Q: The target is the ribonuclease P protein component from Actinomycetota: MPRGRSTRLTDSPEFERVYRQGRVYRGRLFSVHAFPNDLGHPRLGLSVSRKVGGAVTRNTVRRRLREVFFASVGEGEGGLDFVISARPAAAEASFQELLAEFGRALRRLGVREG

The starting design is a 65-residue minibinder: PRYFLMDPKGHSEAEIDAAFDFLFELMEEHPDASNAAIAAAVERRFGIRVRFSKNPSAVPLGAEQ

Backbone model:
Amino acid sequence: MPRGRSTRLTDSPEFERVYRQGRVYRGRLFSVHAFPNDLGHPRLGLSVSRKVGGAVTRNTVRRRLREVFFASVGEGEGGLDFVISARPAAAEASFQELLAEFGRALRRLGVREG
Amino acid sequence: PRYFLMDPKGHSEAEIDAAFDFLFELMEEHPDASNAAIAAAVERRFGIRVRFSKNPSAVPLGAEQ
Repeated sequence: MPRGRSTRLTDSPEFERVYRQGRVYRGRLFSVHAFPNDLGHPRLGLSVSRKVGGAVTRNTVRRRLREVFFASVGEGEGGLDFVISARPAAAEASFQELLAEFGRALRRLGVREG
Repeated sequence: PRYFLMDPKGHSEAEIDAAFDFLFELMEEHPDASNAAIAAAVERRFGIRVRFSKNPSAVPLGAEQ
């Protein structure tokens, strides 16, 4: 049994179920997919469809989501990849609304406690 | 839909922003380009490691790998 660490992860039925299929948060402003990597630090993917708006609007939404991500997810969060997919409502959301929804996503995904 | 993951380690936020801008422009300018070609172009231009997945909700069976 050369793996004492796995006991914490495998003893969490909710994490085990989501871990095999990926974890998904679906909210009003965006969806967040999270799944493991072997790097020991997070990576980020962004998806902002043309339904969000024109090129300037999409660039603004991407920048805000990146800012929200880096404000919320430090290198010490372990090895998870995150893909954030913006919905049209994200274009009209405040930074604080985006930040609050991302906090909810992290809690739902089991990345953040509380 | 295609998903690209950028590894931000060792890069500034401005570099990551520019890399995402370039990625999306490349996808729009070259809709026929393979995911591998797009990722390689971003990596060559910015030195940022890029991976891709057709389905980010799928989790590899790590114990089998």

Where does it sit?

A: The binder's first strand pairs with the target's backbone at Leu44. Its first helix lies against the target's Leu44, Leu46 and Phe70 and a basic stretch formed by Arg58, Arg62 and Arg66. All structures and binding effects here are computed estimates, untested by experiment.

Q: The starting design is our first reference. Binder Gly62, in a loop, has no steady target contact. Should I expect isoleucine in its place to change binding?

A: Yes, the prediction is much worse. No reliable pose emerges, and the contacts don't explain why.

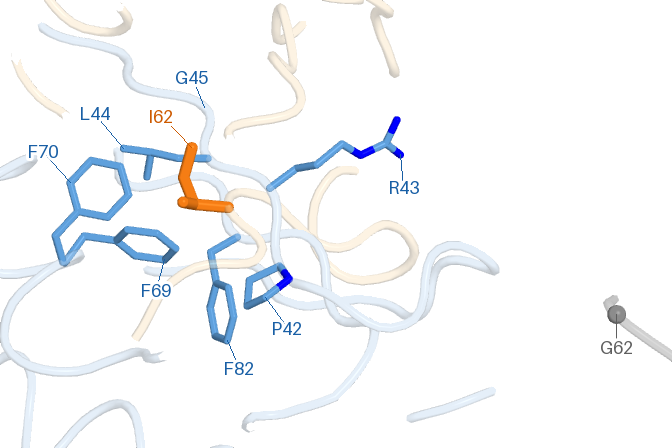
Isoleucine (orange) in place of binder Gly62 (gray), overlaid on the reference pose, with target residues including Leu44 and Phe70 (blue). Dashes in these pictures mark polar contacts in a single prediction; the text counts only contacts that most of the models share.

Q: The next candidate combines that isoleucine with glutamine in place of Asp17, which forms a salt bridge with target Arg66. How well does it bind?

A: Probably less well than the reference, which stays. Its placement is uncertain, so glutamine's own contribution is unclear.

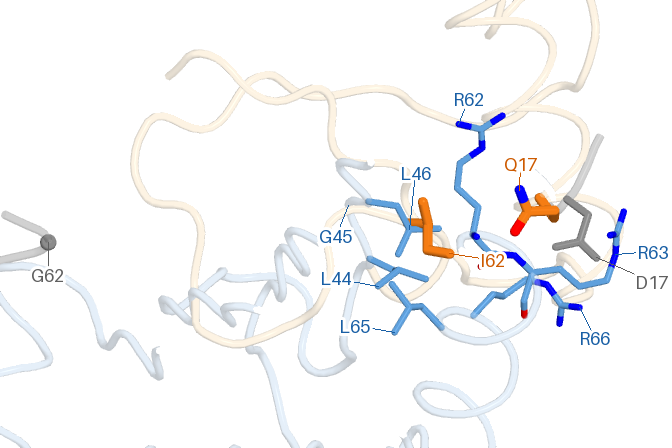
Glutamine and isoleucine in place of Asp17 and Gly62, overlaid on the reference pose, with target Arg62, Arg63 and Arg66.

Q: Characterise the effect of glutamate in place of Pro1, which has no steady partner on the target.

A: Favourable: predicted binding improves, and this becomes the reference. Glu1 finds no steady partner either, but the binder shifts, bringing its Asp17 against target Arg63 and its Asp21 into a salt bridge with that arginine. The benefit may be indirect.

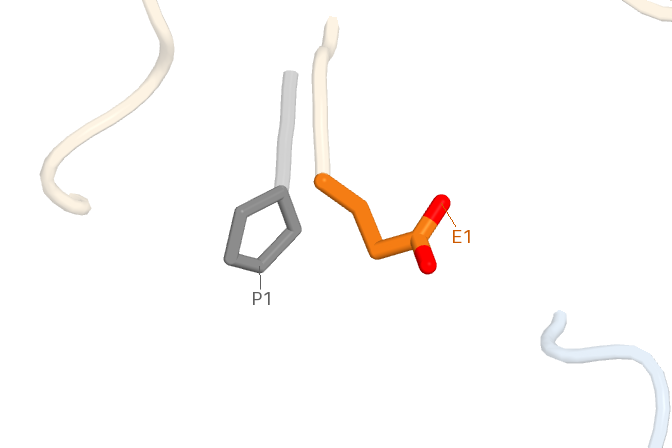
Glutamate in place of Pro1, with no target residue close enough to show.

Q: Now take arginine in place of Glu13, which pairs with target Arg66, and aspartate in place of Glu64, which lacks a steady contact. Is affinity enhanced?

A: Yes, in the prediction, and both edits carry forward. Arg13 rests on target Phe70, despite the like charge of Arg66 nearby. The pose moves: binder Phe20 and Asp21 engage target Arg66 as binder Ile16 leaves it, binder Phe24 meets target Leu46, and binder Asp17 leaves target Arg63. This reseating may explain the gain, but neither edit can be credited alone.

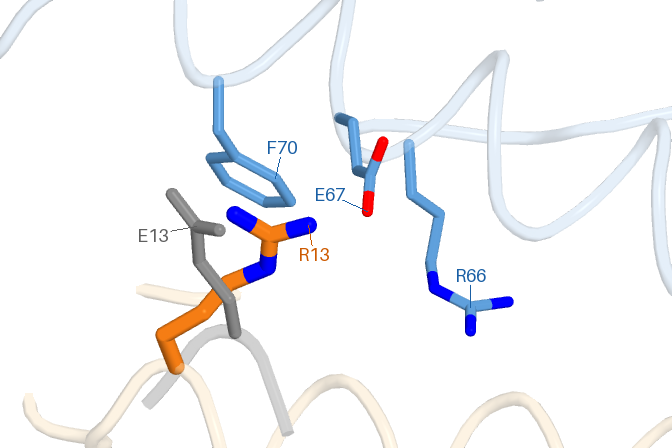
Arginine in place of Glu13, with target Arg66, Glu67 and Phe70.

Q: Binder Asp17 forms a salt bridge with target Arg66 here too. Is binding diminished with glutamine in its place as the only edit?

A: Yes, predicted binding falls sharply, with no dependable pose. Glutamine can form hydrogen bonds but is neutral, which suggests that the negative charge matters.

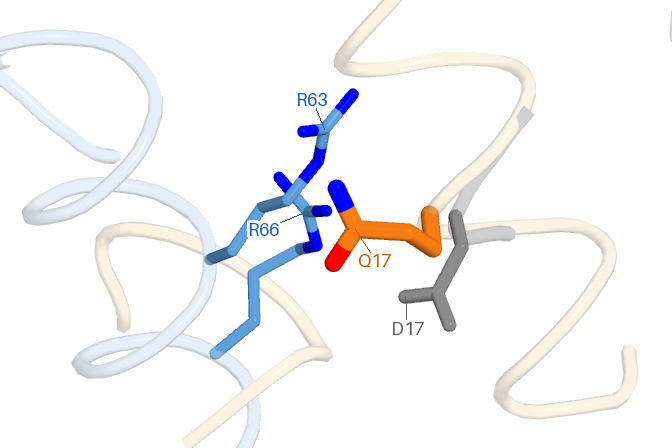
Glutamine in place of Asp17, overlaid on the reference pose, with target Arg63 and Arg66.

Q: Estimate whether serine in place of Ala58, a loop residue without steady target contact, improves, impairs or maintains binding.

A: It likely maintains it, and the reference stays. Serine grazes target Phe35, while a shift breaks the salt bridge from binder Glu28 to target Arg50, apparently at little net cost.

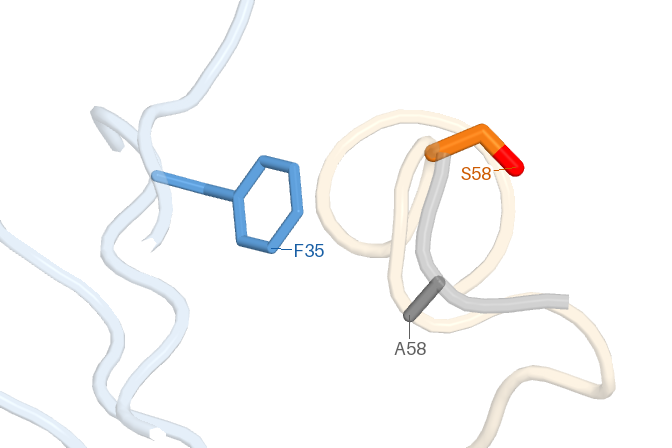
Serine in place of Ala58 near target Phe35, with the reference overlaid on the new pose.

Q: Binder Leu5 lies against target Asp81, and binder Phe20 against target Leu44, Leu46 and Arg66. Would tyrosine in place of Leu5 plus leucine in place of Phe20 leave binding intact?

A: No, it is expected to become far weaker, and no clear pose emerges. Tyrosine might crowd the strand, or leucine might underfill the hydrophobic patch; this pair can't distinguish the two.

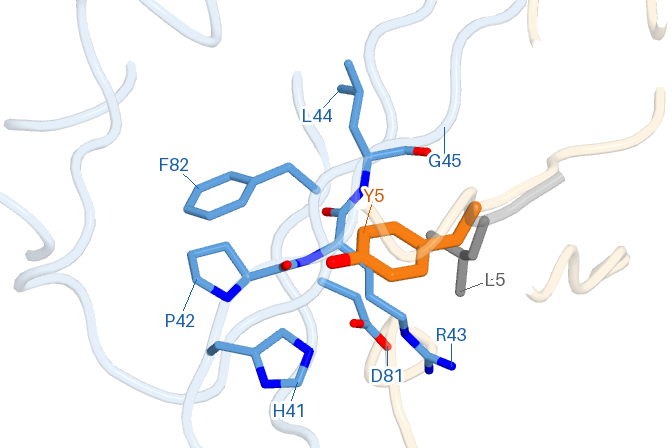
Tyrosine in place of Leu5, overlaid on the reference pose, with target Arg43, Gly45 and Asp81.

Q: How well does it bind with glutamine in place of Glu1, which brushes target Ser47, and histidine in place of Leu5, beside target Asp81?

A: Probably far less well, with no trustworthy placement. A polar ring may suit position 5 poorly, though losing the charge at position 1 could also contribute.

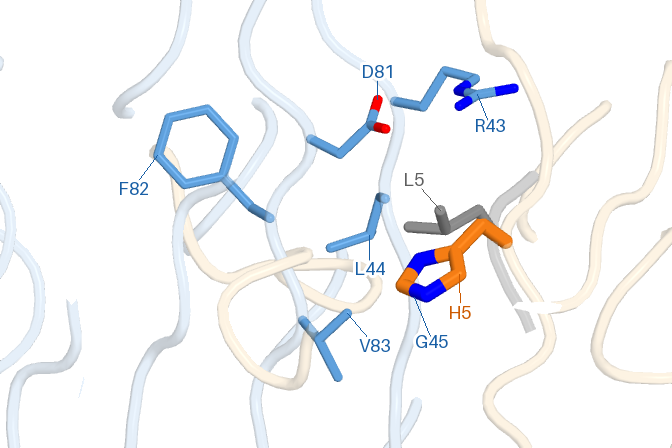
Histidine in place of Leu5, overlaid on the reference pose, with target Arg43, Asp81 and Val83.

Q: What is the effect of tryptophan in place of Asp17, the partner of target Arg66?

A: Strongly unfavourable in the prediction, with the pose unresolved. Aromatic rings can stack against arginine, but that seems no substitute for this salt bridge.

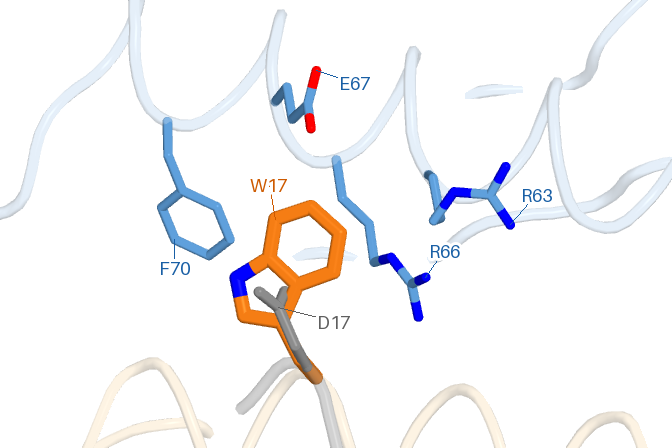
Tryptophan in place of Asp17, with target Arg63, Arg66 and Phe70.

Q: Does arginine in place of that same Asp17 enhance affinity?

A: No, computed affinity is greatly diminished. No convincing pose forms, plausibly because attraction to target Arg66 turns into repulsion.

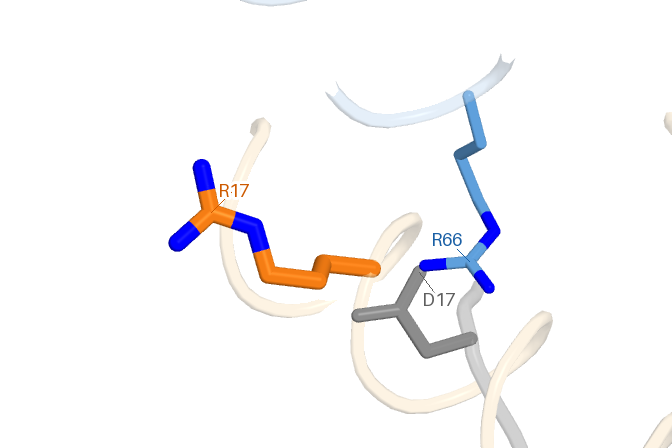
Arginine in place of Asp17, with target Arg66.

Q: Binder Ile16, in the first helix, leans on target Phe70. Is binding diminished with glycine in its place?

A: Yes, severely, according to the prediction, and the placement is uncertain. Glycine offers no side chain to cover the ring and may also loosen the helix.

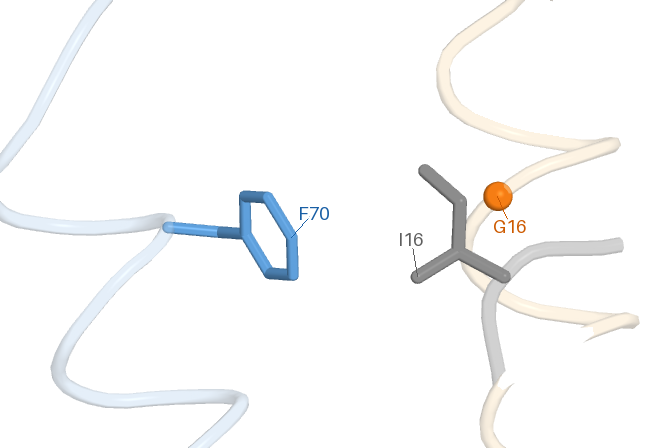
Glycine in place of Ile16, with target Phe70.

Q: Binder Asp7, on the first strand, touches target His41 and Arg43 and hydrogen-bonds to the histidine. What is your estimate for asparagine in its place?

A: It likely impairs binding, so aspartate stays. Asn7 keeps target Arg43 but loses His41. In the shifted pose, binder Ala58 meets target Val24 and binder Glu28 parts from target Arg50. The charged carboxylate probably suits this basic spot better than an amide.

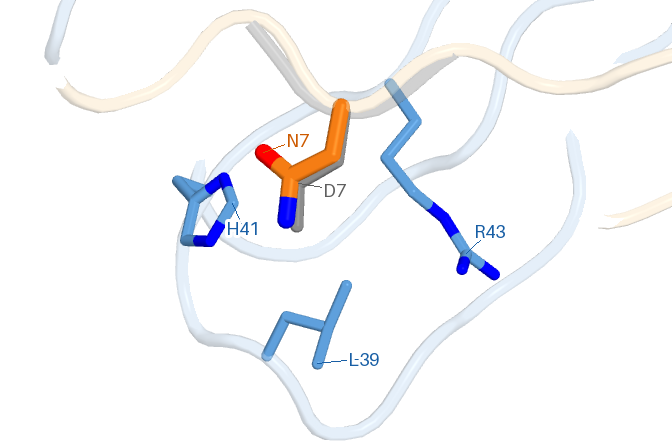
Asparagine in place of Asp7, with target Leu39, His41 and Arg43.

Q: Just past that strand, binder Pro8 touches target Phe70. Should I expect leucine in its place to change binding?

A: Yes, for the better in the prediction, making this the reference. Leu8 nestles among target Pro42, Leu44, Phe69 and Phe70 and forms a backbone hydrogen bond with Pro42. Leucine has a longer hydrophobic reach and the backbone NH that proline lacks, and both probably help. As the pose adjusts, binder Phe4 and Leu5 gain target Gly45 and Val83 respectively, and binder Glu28 trades target Arg50 for Arg62.

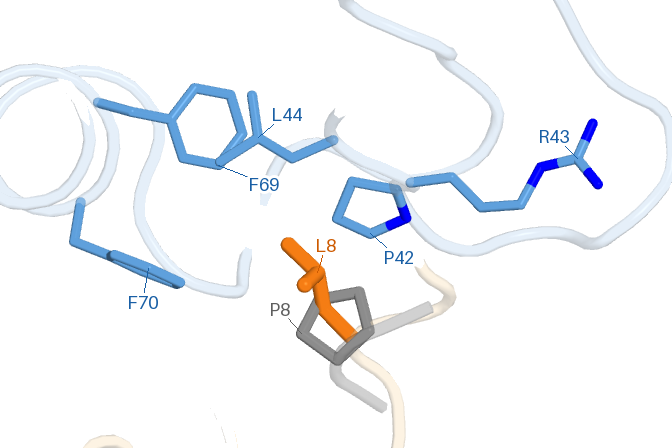
Leucine in place of Pro8, with target Pro42, Leu44, Phe69 and Phe70.

Q: Binder Arg13 rests on target Phe70, and binder Asp64 skims target Gln21. With glutamate back in place of each, how well does it bind?

A: Probably less well, so the reference holds. Glu13 still touches target Phe70, but Glu64 has no steady contact, binder Leu5 loses target Val83, and binder Leu8 loses target Phe70. The pair may act through packing elsewhere.

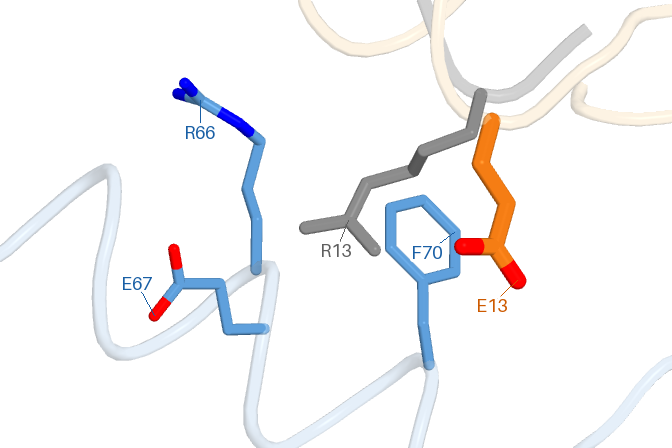
Glutamate in place of Arg13, with target Arg66, Glu67 and Phe70.

Q: Characterise serine in place of Leu5, which now contacts target Arg43, Asp81 and Val83.

A: Very unfavourable: modelled binding suffers badly. The pose shifts, and serine only grazes target Arg43, Leu44, Gly45 and Asp81. It seems too small and polar to fill leucine's space.

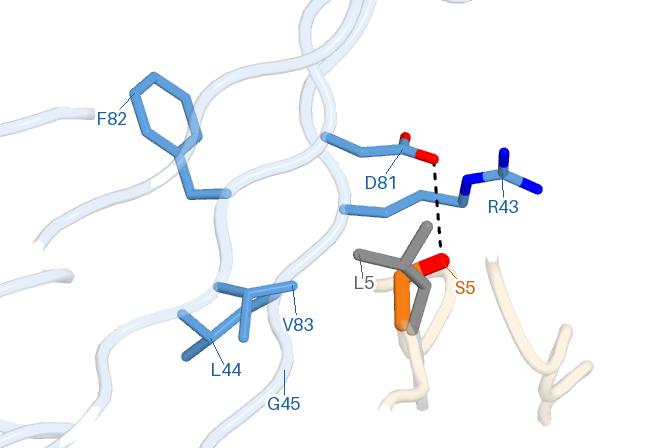
Serine in place of Leu5, with target Arg43, Asp81 and Val83.

Q: Consider glutamine in place of Asp17, paired with target Arg66, plus tyrosine in place of Phe20, lying on target Leu44, Leu46 and Arg66. Is affinity enhanced?

A: No, it is predicted to drop steeply. Both keep their packing in a shifted pose, and hydrogen bonds form from Gln17 to target Arg66 and from Tyr20 to the backbone of target Leu44. These may not repay the lost salt bridge or the burial of a hydroxyl, though tyrosine's effect isn't isolated.

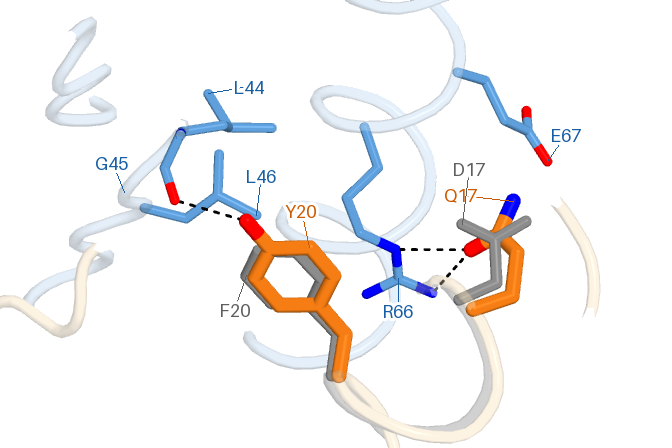
Tyrosine and glutamine in place of Phe20 and Asp17, with target Leu44, Leu46 and Arg66.

Q: Binder Gly62 has no steady target contact in this reference. Is binding diminished with isoleucine in its place here?

A: No, it is predicted to be about the same, and glycine stays. Isoleucine gains no lasting contact. Its heavy cost in the starting design suggests that tolerance depends on the rest of the interface.

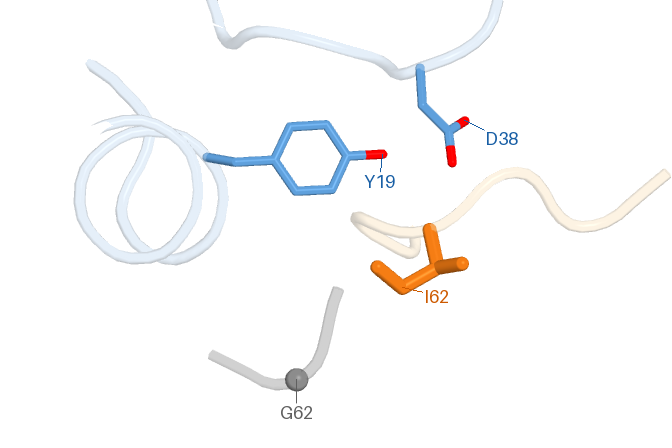
Isoleucine in place of Gly62, with target Tyr19 and Asp38 and the reference overlaid on the new pose.

Q: Which design is best overall?

A: The current reference: ERYFLMDLKGHSRAEIDAAFDFLFELMEEHPDASNAAIAAAVERRFGIRVRFSKNPSAVPLGADQ

It carries Glu1, Leu8, Arg13 and Asp64. It is predicted to bind far better than the start, with a confidently modelled interface.

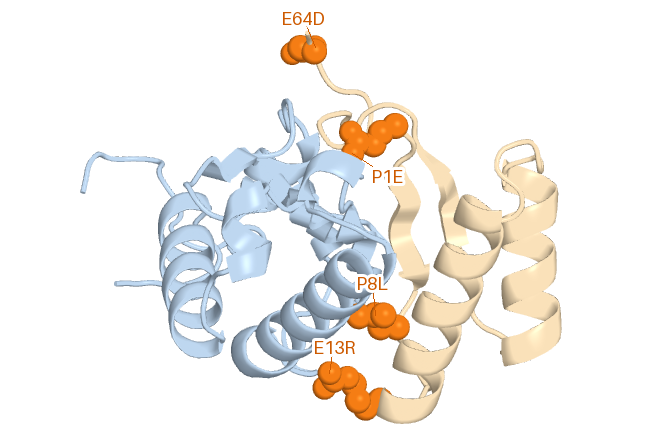
The final complex, with the target pale blue, the binder pale orange and the changed side chains as orange spheres.

Q: What does this target want from a binder?

A: The predictions favour a strand paired to the target's backbone through binder Met6, followed by Leu8 reaching toward target Phe69 and Phe70. Along that strand, they favour leucine at position 5, against target Val83, and aspartate at 7, beside target His41 and Arg43.

On the helix, they favour hydrophobic cover bordered by acids. Binder Ile16 covers target Phe70, and binder Phe20 and Phe24 cover target Leu46. Binder Asp17 and Asp21 pair with target Arg66, and binder Glu28 with target Arg58 and Arg62. Of these helix positions, only 16 and 17 are probed by single edits. More acid is not always better, since binder Arg13 with Asp64 is preferred to two glutamates.

The predictions argue against removing the negative charge at binder position 7 or 17, putting serine at 5 or glycine at 16, and assuming that new hydrogen bonds mean a better design.